Researcher: How does the starting nanobody sit on its target, the uncharacterized protein MJ0448 from Methanocaldococcus jannaschii?

Target: MIKILVDNTAYKKFFAQHGFSALIEINNKRILFDAGQNSITLRENLRLFNEKEGFDYIVLSHGHYDHCDGLKYVIENDLINGKVIAHKDAFLDKYAGNRYIGIDEEIKEYLLKKADLEIIEEPYKIDKDIIVSGYVPREYEYEMEEFQCIKDGKRVKDEVNDDMFLIAKGILITGCSHSGIINVVEYGKKLSEIKGVLGGFHLVGVSDNYLNRIVDYFKSQDFWIMPMHCTGFKALTKLSQLNNFVYGHVGKIIGI

Starting binder: QVQLVESGGGMVQPGGSLRLSCAASGFYFDMHRMSWVRRAPGKGPEWVSDIAWSGGSYSYADSVEGRFTISRDNAKNTLYLQMNSLKPEDTALYYCARDETVHESGWDYWGQGTQVTVSS

In silico complex, binder last:
């Protein structure tokens, strides 16, 4: 079972916020994939789902505040029962222009010093049905927003090498696909059969040529798509015309 | 009813200092990134600085780095901007703003602003 906890769109009584979070519950494991932007939205949407228990795993799709800073709620309420899985670059100081977009310093300090942190670069199996991708190879051309980070005291281009996805019983879950959504899906196919793809496709602000290529790519696929979060309204209007499109929002439950 | 009320502006000579305050109410202040944004005469809004909800991470525009210091007191629901070595180019209406998204300058609530005038 997959529950959408945080997204830019909410249905009925749920709360919307810029960010992403999903709860995966399979094989007696509770996995939190991202935590959204703040404690209040995550807490209230968990309450509305009647979800009170802690998490056996927390997976960070990448080190941006709108995916990580909801962990304030999780940390303060002792809801981490096991491992936190991330790429090492998730903890870099990250910027969009001059604006800081990385993980809040209090959360970063806790994760680095107190949490049972599993740093990965290669595919990581939680069990036979659950794989975290690690680093996503960039084999296909893609358009990406320009980001910066601090390495060795210097501001450099951030390629977001910490961008990761999770596959649960053939359902691919992605935060923002900063490695390019085709790269995410094609790497996912090497790790598992794919039945569906959900999360942020990061198609906001991309060129029309790139967007048309993405639409054609998904038109030819056998799996359903549920684009959310940073996909963008223009991209959604085009993707929603595909036969394999599924409308995503906070409150959505996906059976697996 | 989100409210943001700026204060501490005034007239000052070049090289002088001012400390701006922003009193916040109507929302969970300690859960939000906050910004200072300024508007010079005849110009659009210019981002000056922002600070993460905990106060542990902060950023500055190139034009003010090294001269301005952003801070917050979450117990008092107050945002601050210490402005040192002020220049005539810093003359503007200064706003306290609540950030919603950092990728696209997403300020969803603004104060009325406090005027800073730097002149001889």
């Amino acid at each position: 079972m997959i529950k959408i906890l945080v997204d830019n769109t909410a249905y009925k009584k749920f709360f919307a916020q810029h960010g992403f979070s999903a709860l995966i519950e399979i094989n007696n494991k509770r996995i939190l994939f991202d935590a959204g932007q703040n404690s209040i939205t995550l807490r209230e949407n968990l309450r509305l789902f009647n979800e009170k228990e802690g998490f056996d795993y927390i997976v960070l799709s990448h080190g941006h505040y709108d995916h990580c800073d909801g962990l304030k709620y999780v940390i303060e309420n002792d809801l981490i029962n096991g491992k936190v899985i991330a790429h090492k670059d998730a903890f870099l100081d990250k910027y969009a222009g001059n604006r800081y977009i990385g993980i809040d310093e209090e959360i970063k300090e806790y994760l680095l010093k107190k949490a049972d942190l599993e740093i990965i670069e290669e595919p990581y199996k939680i069990d036979k049905d659950i794989i975290v991708s690690g680093y996503v190879p960039r084999e296909y051309e893609y358009e990406m927003e320009e980001f910066q980070c601090i390495k060795d005291g210097k501001r450099v281009k951030d390629e977001v090498n910490d961008d990761m996805f999770l596959i649960a019983k053939g359902i691919l879950i992605t935060g923002c696909s900063h490695s390019g959504i085709i790269n995410v899906v094609e790497y996912g196919k090497k790790l598992s059969e794919i039945k569906g793809v959900l999360g942020g496709f990061h198609l906001v602000g991309v060129s029309d040529n790139y967007l048309n290529r993405i639409v054609d790519y998904f038109k030819s696929q056998d799996f359903w798509i549920m684009p959310m979060h940073c996909t963008g309204f223009k991209a959604l209007t085009k993707l929603s015309q595909l036969n394999n499109f599924v409308y995503g929002h906070v409150g959505k439950i996906i059976g697996i | 009813q989100v409210q943001l009320v700026e204060s501490g502006g005034g007239m000052v000579q070049p090289g002088g200092s001012l400390r701006l305050s922003c009193a916040a109410s109507g929302f969970y202040f300690d859960m939000h990134r906050m910004s200072w944004v300024r508007r010079a005469p005849g110009k659009g809004p210019e981002w000056v600085s922002d600070i993460a909800w905990s106060g542990g991470s902060y950023s500055y525009a190139d034009s003010v780095e090294g001269r301005f210091t952003i801070s917050r007191d979450n117990a008092k629901n107050t945002l601050y901007l210490q402005m040192n070595s002020l220049k005539p180019e810093d003359t503007a209406l200064y706003y306290c703003a609540r950030d919603e998204t950092v990728h696209e300058s997403g300020w969803d609530y603004w104060g009325q602003g406090t005027q800073v005038t730097v002149s001889s």

Modeller: Every structure and binding outcome here is computed rather than measured. Numbering is sequential along each chain, not by an antibody scheme.

In the binder's CDR1, Tyr28 and Met31 rest against target Ile40. In CDR2, Trp53 lies among target Lys72, Asp104, Glu106 and Ile107, while Asp50 forms a salt bridge with target Arg99, which framework Trp47 also touches. CDR3 reaches target His18, Gln37, Tyr65, Arg99 and Phe147.

Researcher: Where does W53R stand relative to the start, our first incumbent?

Modeller: Far behind in predicted binding. Besides packing, binder Trp53 hydrogen-bonds to target Asp69 and Asp104. Arginine might seem suited to those acids, but the variant cannot be placed reliably, so lost nonpolar packing is only a possible cause.

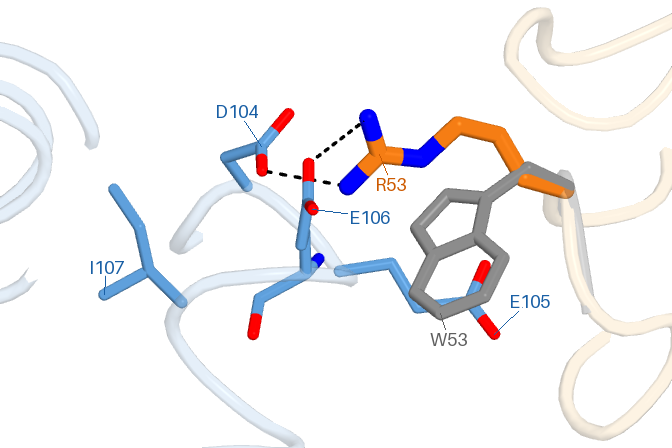
W53R, with the old binder laid onto the new pose, shows the old side chain in gray, the new in orange, and target Asp104, Glu105, Glu106 and Ile107 in blue. Dashes in these pictures mark polar contacts in a single prediction; a bond that most other predictions lack is treated as absent in the text.

Researcher: Does D50V reduce binding?

Modeller: No, predicted binding rises greatly, and this becomes the incumbent. The salt bridge to target Arg99 gives way to valine packing against that residue, and binder Arg33 and Ala52 gain contacts with target Tyr65 and Asp104, respectively. Stripping water from the aspartate may cost more than its charge pairing repays.

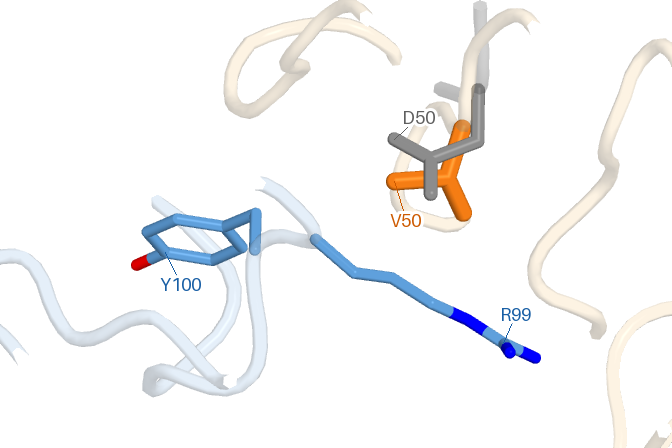
D50V is shown with target Arg99 and Tyr100.

Researcher: Assess whether E100Q damages binding.

Modeller: It does; modelled binding suffers badly. In the incumbent's CDR3, Glu100 touches target His18 and hydrogen-bonds to its backbone, while its own backbone bonds to target Gln37 and Tyr65. Glutamine is similar in shape but neutral, and no dependable pose emerges to explain the loss.

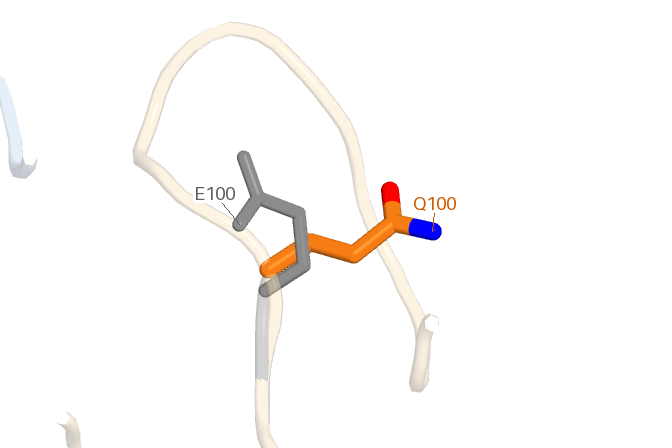
E100Q is shown with the old binder laid onto the new pose.

Researcher: How does H32K compare with the incumbent?

Modeller: It is predicted to fall far behind. Binder His32, in CDR1, only grazes target Asn38 and Ile40. With the lysine variant's placement uncertain, those faint contacts do not explain the drop.

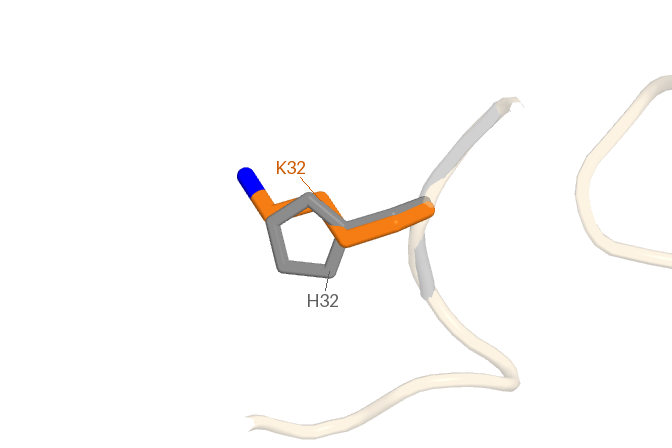
H32K is shown with the old binder overlaid on the new pose.

Researcher: Does M31N weaken binding?

Modeller: No, predicted binding holds, and the incumbent stays. Binder Met31 lies against target Ser39, Ile40 and Lys72. The smaller, polar asparagine keeps the latter two contacts, suggesting that methionine's greasy length is dispensable.

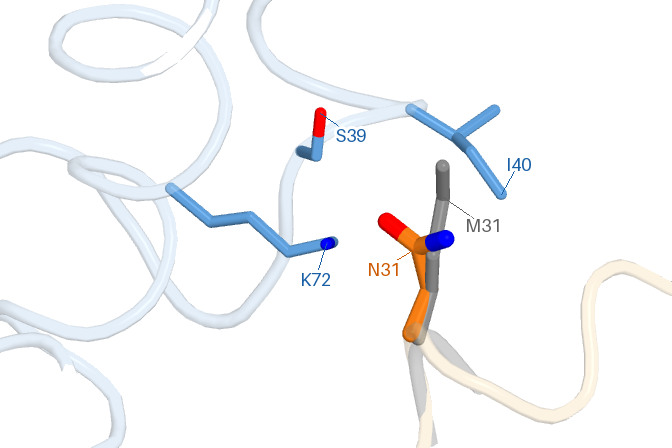
M31N is shown with target Ser39, Ile40 and Lys72.

Researcher: Assess whether M31P harms binding.

Modeller: It doesn't; computed binding is stable, though proline is not adopted. It keeps target Ile40 and Lys72 and trades Ser39 for Asn38. Binder Asp30 gains a salt bridge to that lysine, without evident net benefit.

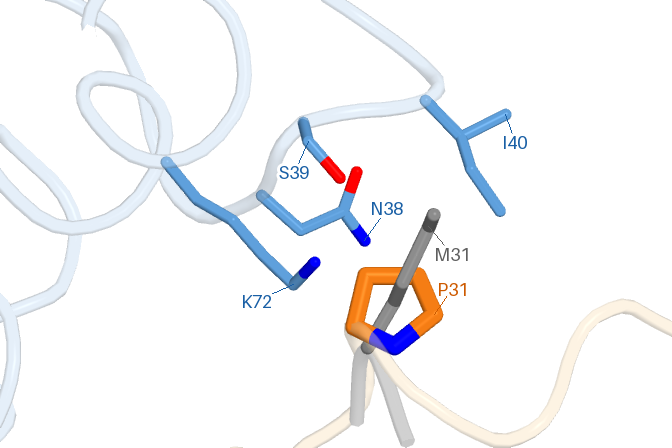
M31P is shown with target Asn38, Ser39, Ile40 and Lys72.

Researcher: Where does M31D stand against the incumbent?

Modeller: Ahead in the predictions, so it joins D50V. Where methionine only packs, binder Asp31 hydrogen-bonds to the backbone of target Ser39 and Ile40 and forms a salt bridge with target Lys72. Binder Asp30 also pairs with that lysine. The two backbone partners begin a helix, where exposed amide groups often welcome a carboxylate, which may explain aspartate's advantage.

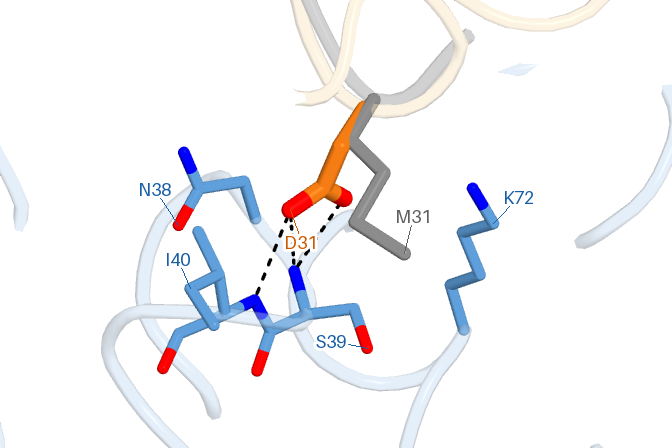
M31D is shown with target Asn38, Ser39, Ile40 and Lys72.

Researcher: Does D31Q+A52N reduce binding?

Modeller: Yes, predicted binding falls. Binder Gln31 keeps the hydrogen bonds to the helix backbone, but positions 30 and 31 both lose their salt bridges to target Lys72. In CDR2, Asn52 keeps alanine's contact with target Asp104 and adds target Tyr100. Either lost charge or added bulk could be responsible.

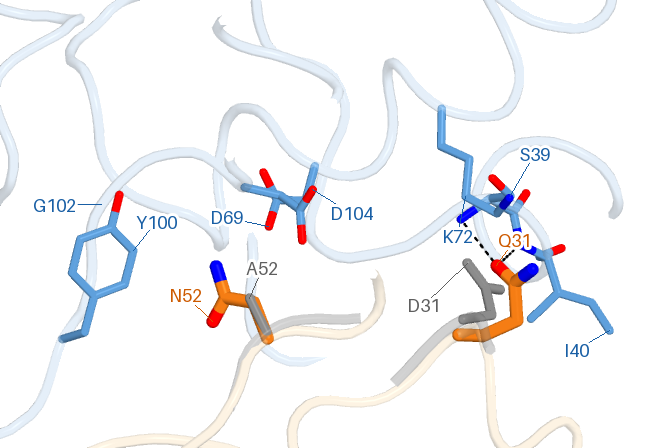
D31Q+A52N is shown with target residues including Ser39, Ile40, Lys72, Tyr100 and Asp104.

Researcher: Assess whether A52N+H103N damages binding.

Modeller: It does; binding is expected to suffer. Binder Asn52 again reaches target Tyr100, while binder Ser59 loses its packing against target Tyr95 and Tyr100. In CDR3, position 103 makes only glancing contact with either side chain. Two setbacks sharing A52N suggest crowding there, but neither isolates it.

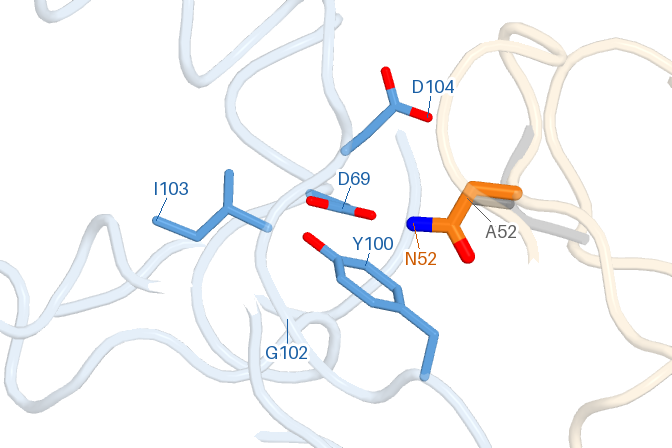
A52N is shown with target Asp69, Tyr100, Gly102, Ile103 and Asp104.

Researcher: Where does H32N+E100S place relative to the incumbent?

Modeller: Level in predicted binding, so neither mutation is kept. Binder Asn32 remains peripheral. Binder Ser100 loses glutamate's contacts with target His18 but keeps the backbone bond to target Gln37, and binder Val102 now supplies one to target Tyr65. Lost charge alone therefore seems unlikely to explain E100Q. Binder Asp31 also loses its salt bridge, without a net penalty.

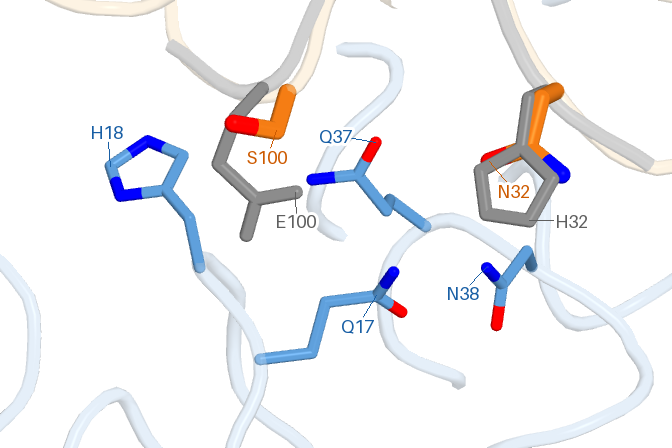
H32N+E100S is shown with target Gln17, His18, Gln37 and Asn38.

Researcher: Does A52S+V102W lower binding?

Modeller: No, it raises modelled binding, and both mutations enter the incumbent. Binder Ser52 adds a hydrogen bond to target Asp104, which alanine merely touches. In CDR3, Val102 contacts target Ala96 and Arg99; tryptophan keeps both, extends to target Tyr65, Asp66, Ile101 and Phe147, and hydrogen-bonds to target Glu145. Its broad ring plausibly fills space between these loops, though this variant cannot apportion the credit.

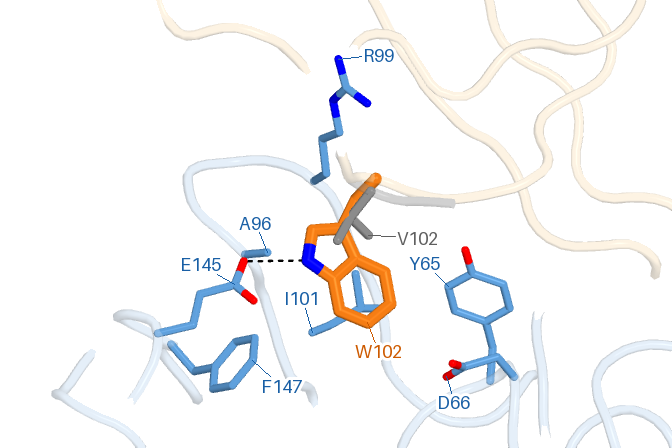
V102W is shown with target Tyr65, Asp66, Ala96, Arg99, Ile101, Glu145 and Phe147.

Researcher: Assess whether W53I impairs binding.

Modeller: It doesn't; predicted binding is steady, and the incumbent keeps tryptophan. Binder Ile53 still packs against target Asp69, Lys72 and Asp104 but gives up Glu106 and Ile107, so a smaller hydrophobic side chain apparently suffices. Binder Asp31 exchanges its salt bridge for a hydrogen bond to target Ser39, again suggesting that its value goes beyond charge pairing.

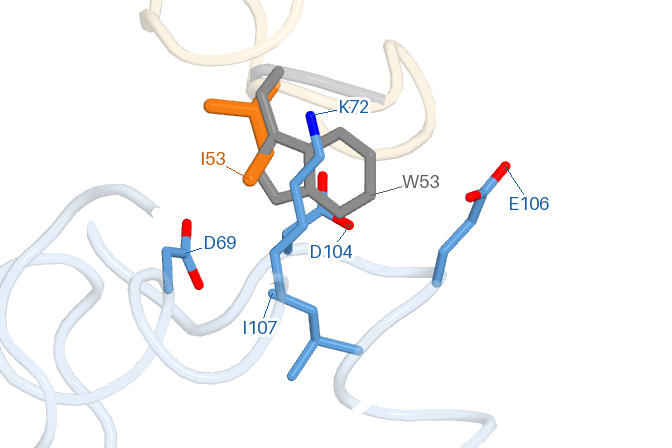
W53I is shown with target Asp69, Lys72, Asp104, Glu106 and Ile107.

Researcher: Where does W102V stand against the incumbent?

Modeller: Slightly behind in the predictions, so binder Trp102 stays. Valine retains only target Ala96 and Arg99, losing the wider packing and the bond to Glu145. This isolates a modest benefit from tryptophan and suggests that binder Ser52 also contributes to the earlier gain.

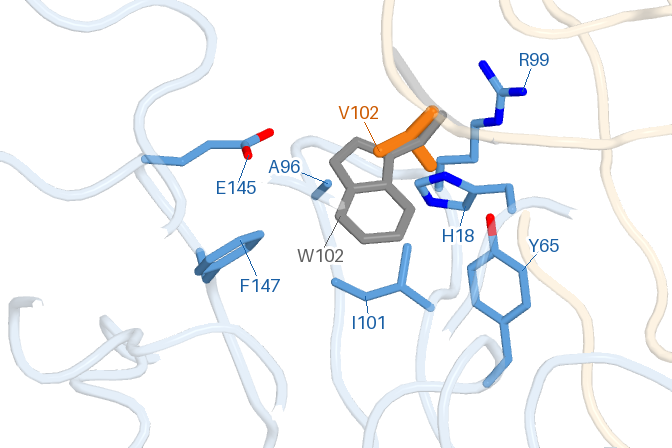
W102V is shown with target His18, Tyr65, Ala96, Arg99, Ile101, Glu145 and Phe147.

Researcher: Does W53K reduce binding?

Modeller: Yes, predicted binding drops sharply, with no trustworthy pose to inspect. Binder Trp53 lies against target Lys72 as well as acidic residues. Since isoleucine is tolerated while lysine and arginine are not, the likely problem is positive charge, perhaps through its burial or repulsion from that target lysine.

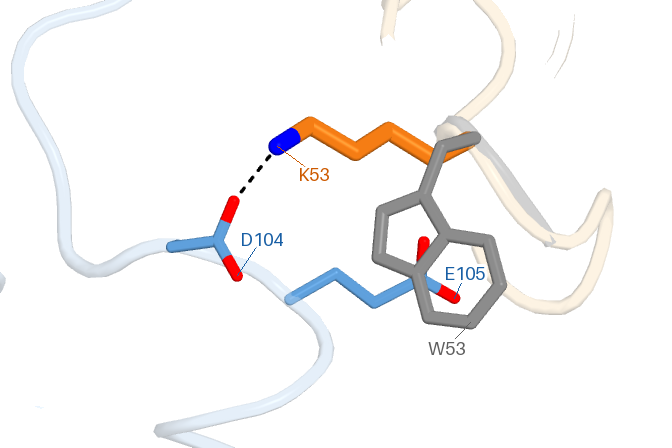
W53K is shown with target Asp104 and Glu105, the old binder laid onto the new pose.

Researcher: Which design is best overall?

Modeller: M31D+D50V+A52S+V102W, which has a confidently modelled interface and is predicted to bind far better than the start.

Final binder: QVQLVESGGGMVQPGGSLRLSCAASGFYFDDHRMSWVRRAPGKGPEWVSVISWSGGSYSYADSVEGRFTISRDNAKNTLYLQMNSLKPEDTALYYCARDETWHESGWDYWGQGTQVTVSS

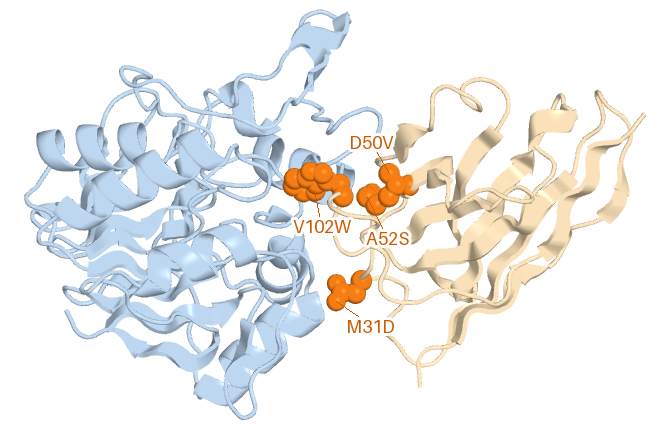
The whole final complex shows the target in pale blue and the binder in pale orange, with side chains that differ from the start as orange spheres.

Researcher: What does this target want from a binder?

Modeller: The predictions favor valine over aspartate at binder position 50, against target Arg99, and aspartate at 31, facing the helix start at target Ser39 and Ile40. Binder position 53 needs a hydrophobic side chain, with tryptophan or isoleucine serving. Tryptophan at 102 adds a little by reaching across the target's loops, and a small hydrogen-bond donor at 52 appears to suit target Asp104.

They disfavor positive charge at binder position 53, lysine at 32, glutamine at 100 and, less certainly, asparagine at 52. Opposite charges alone are a poor guide here: an acid helps at 31, yet the largest predicted gain comes from replacing a salt bridge with nonpolar packing.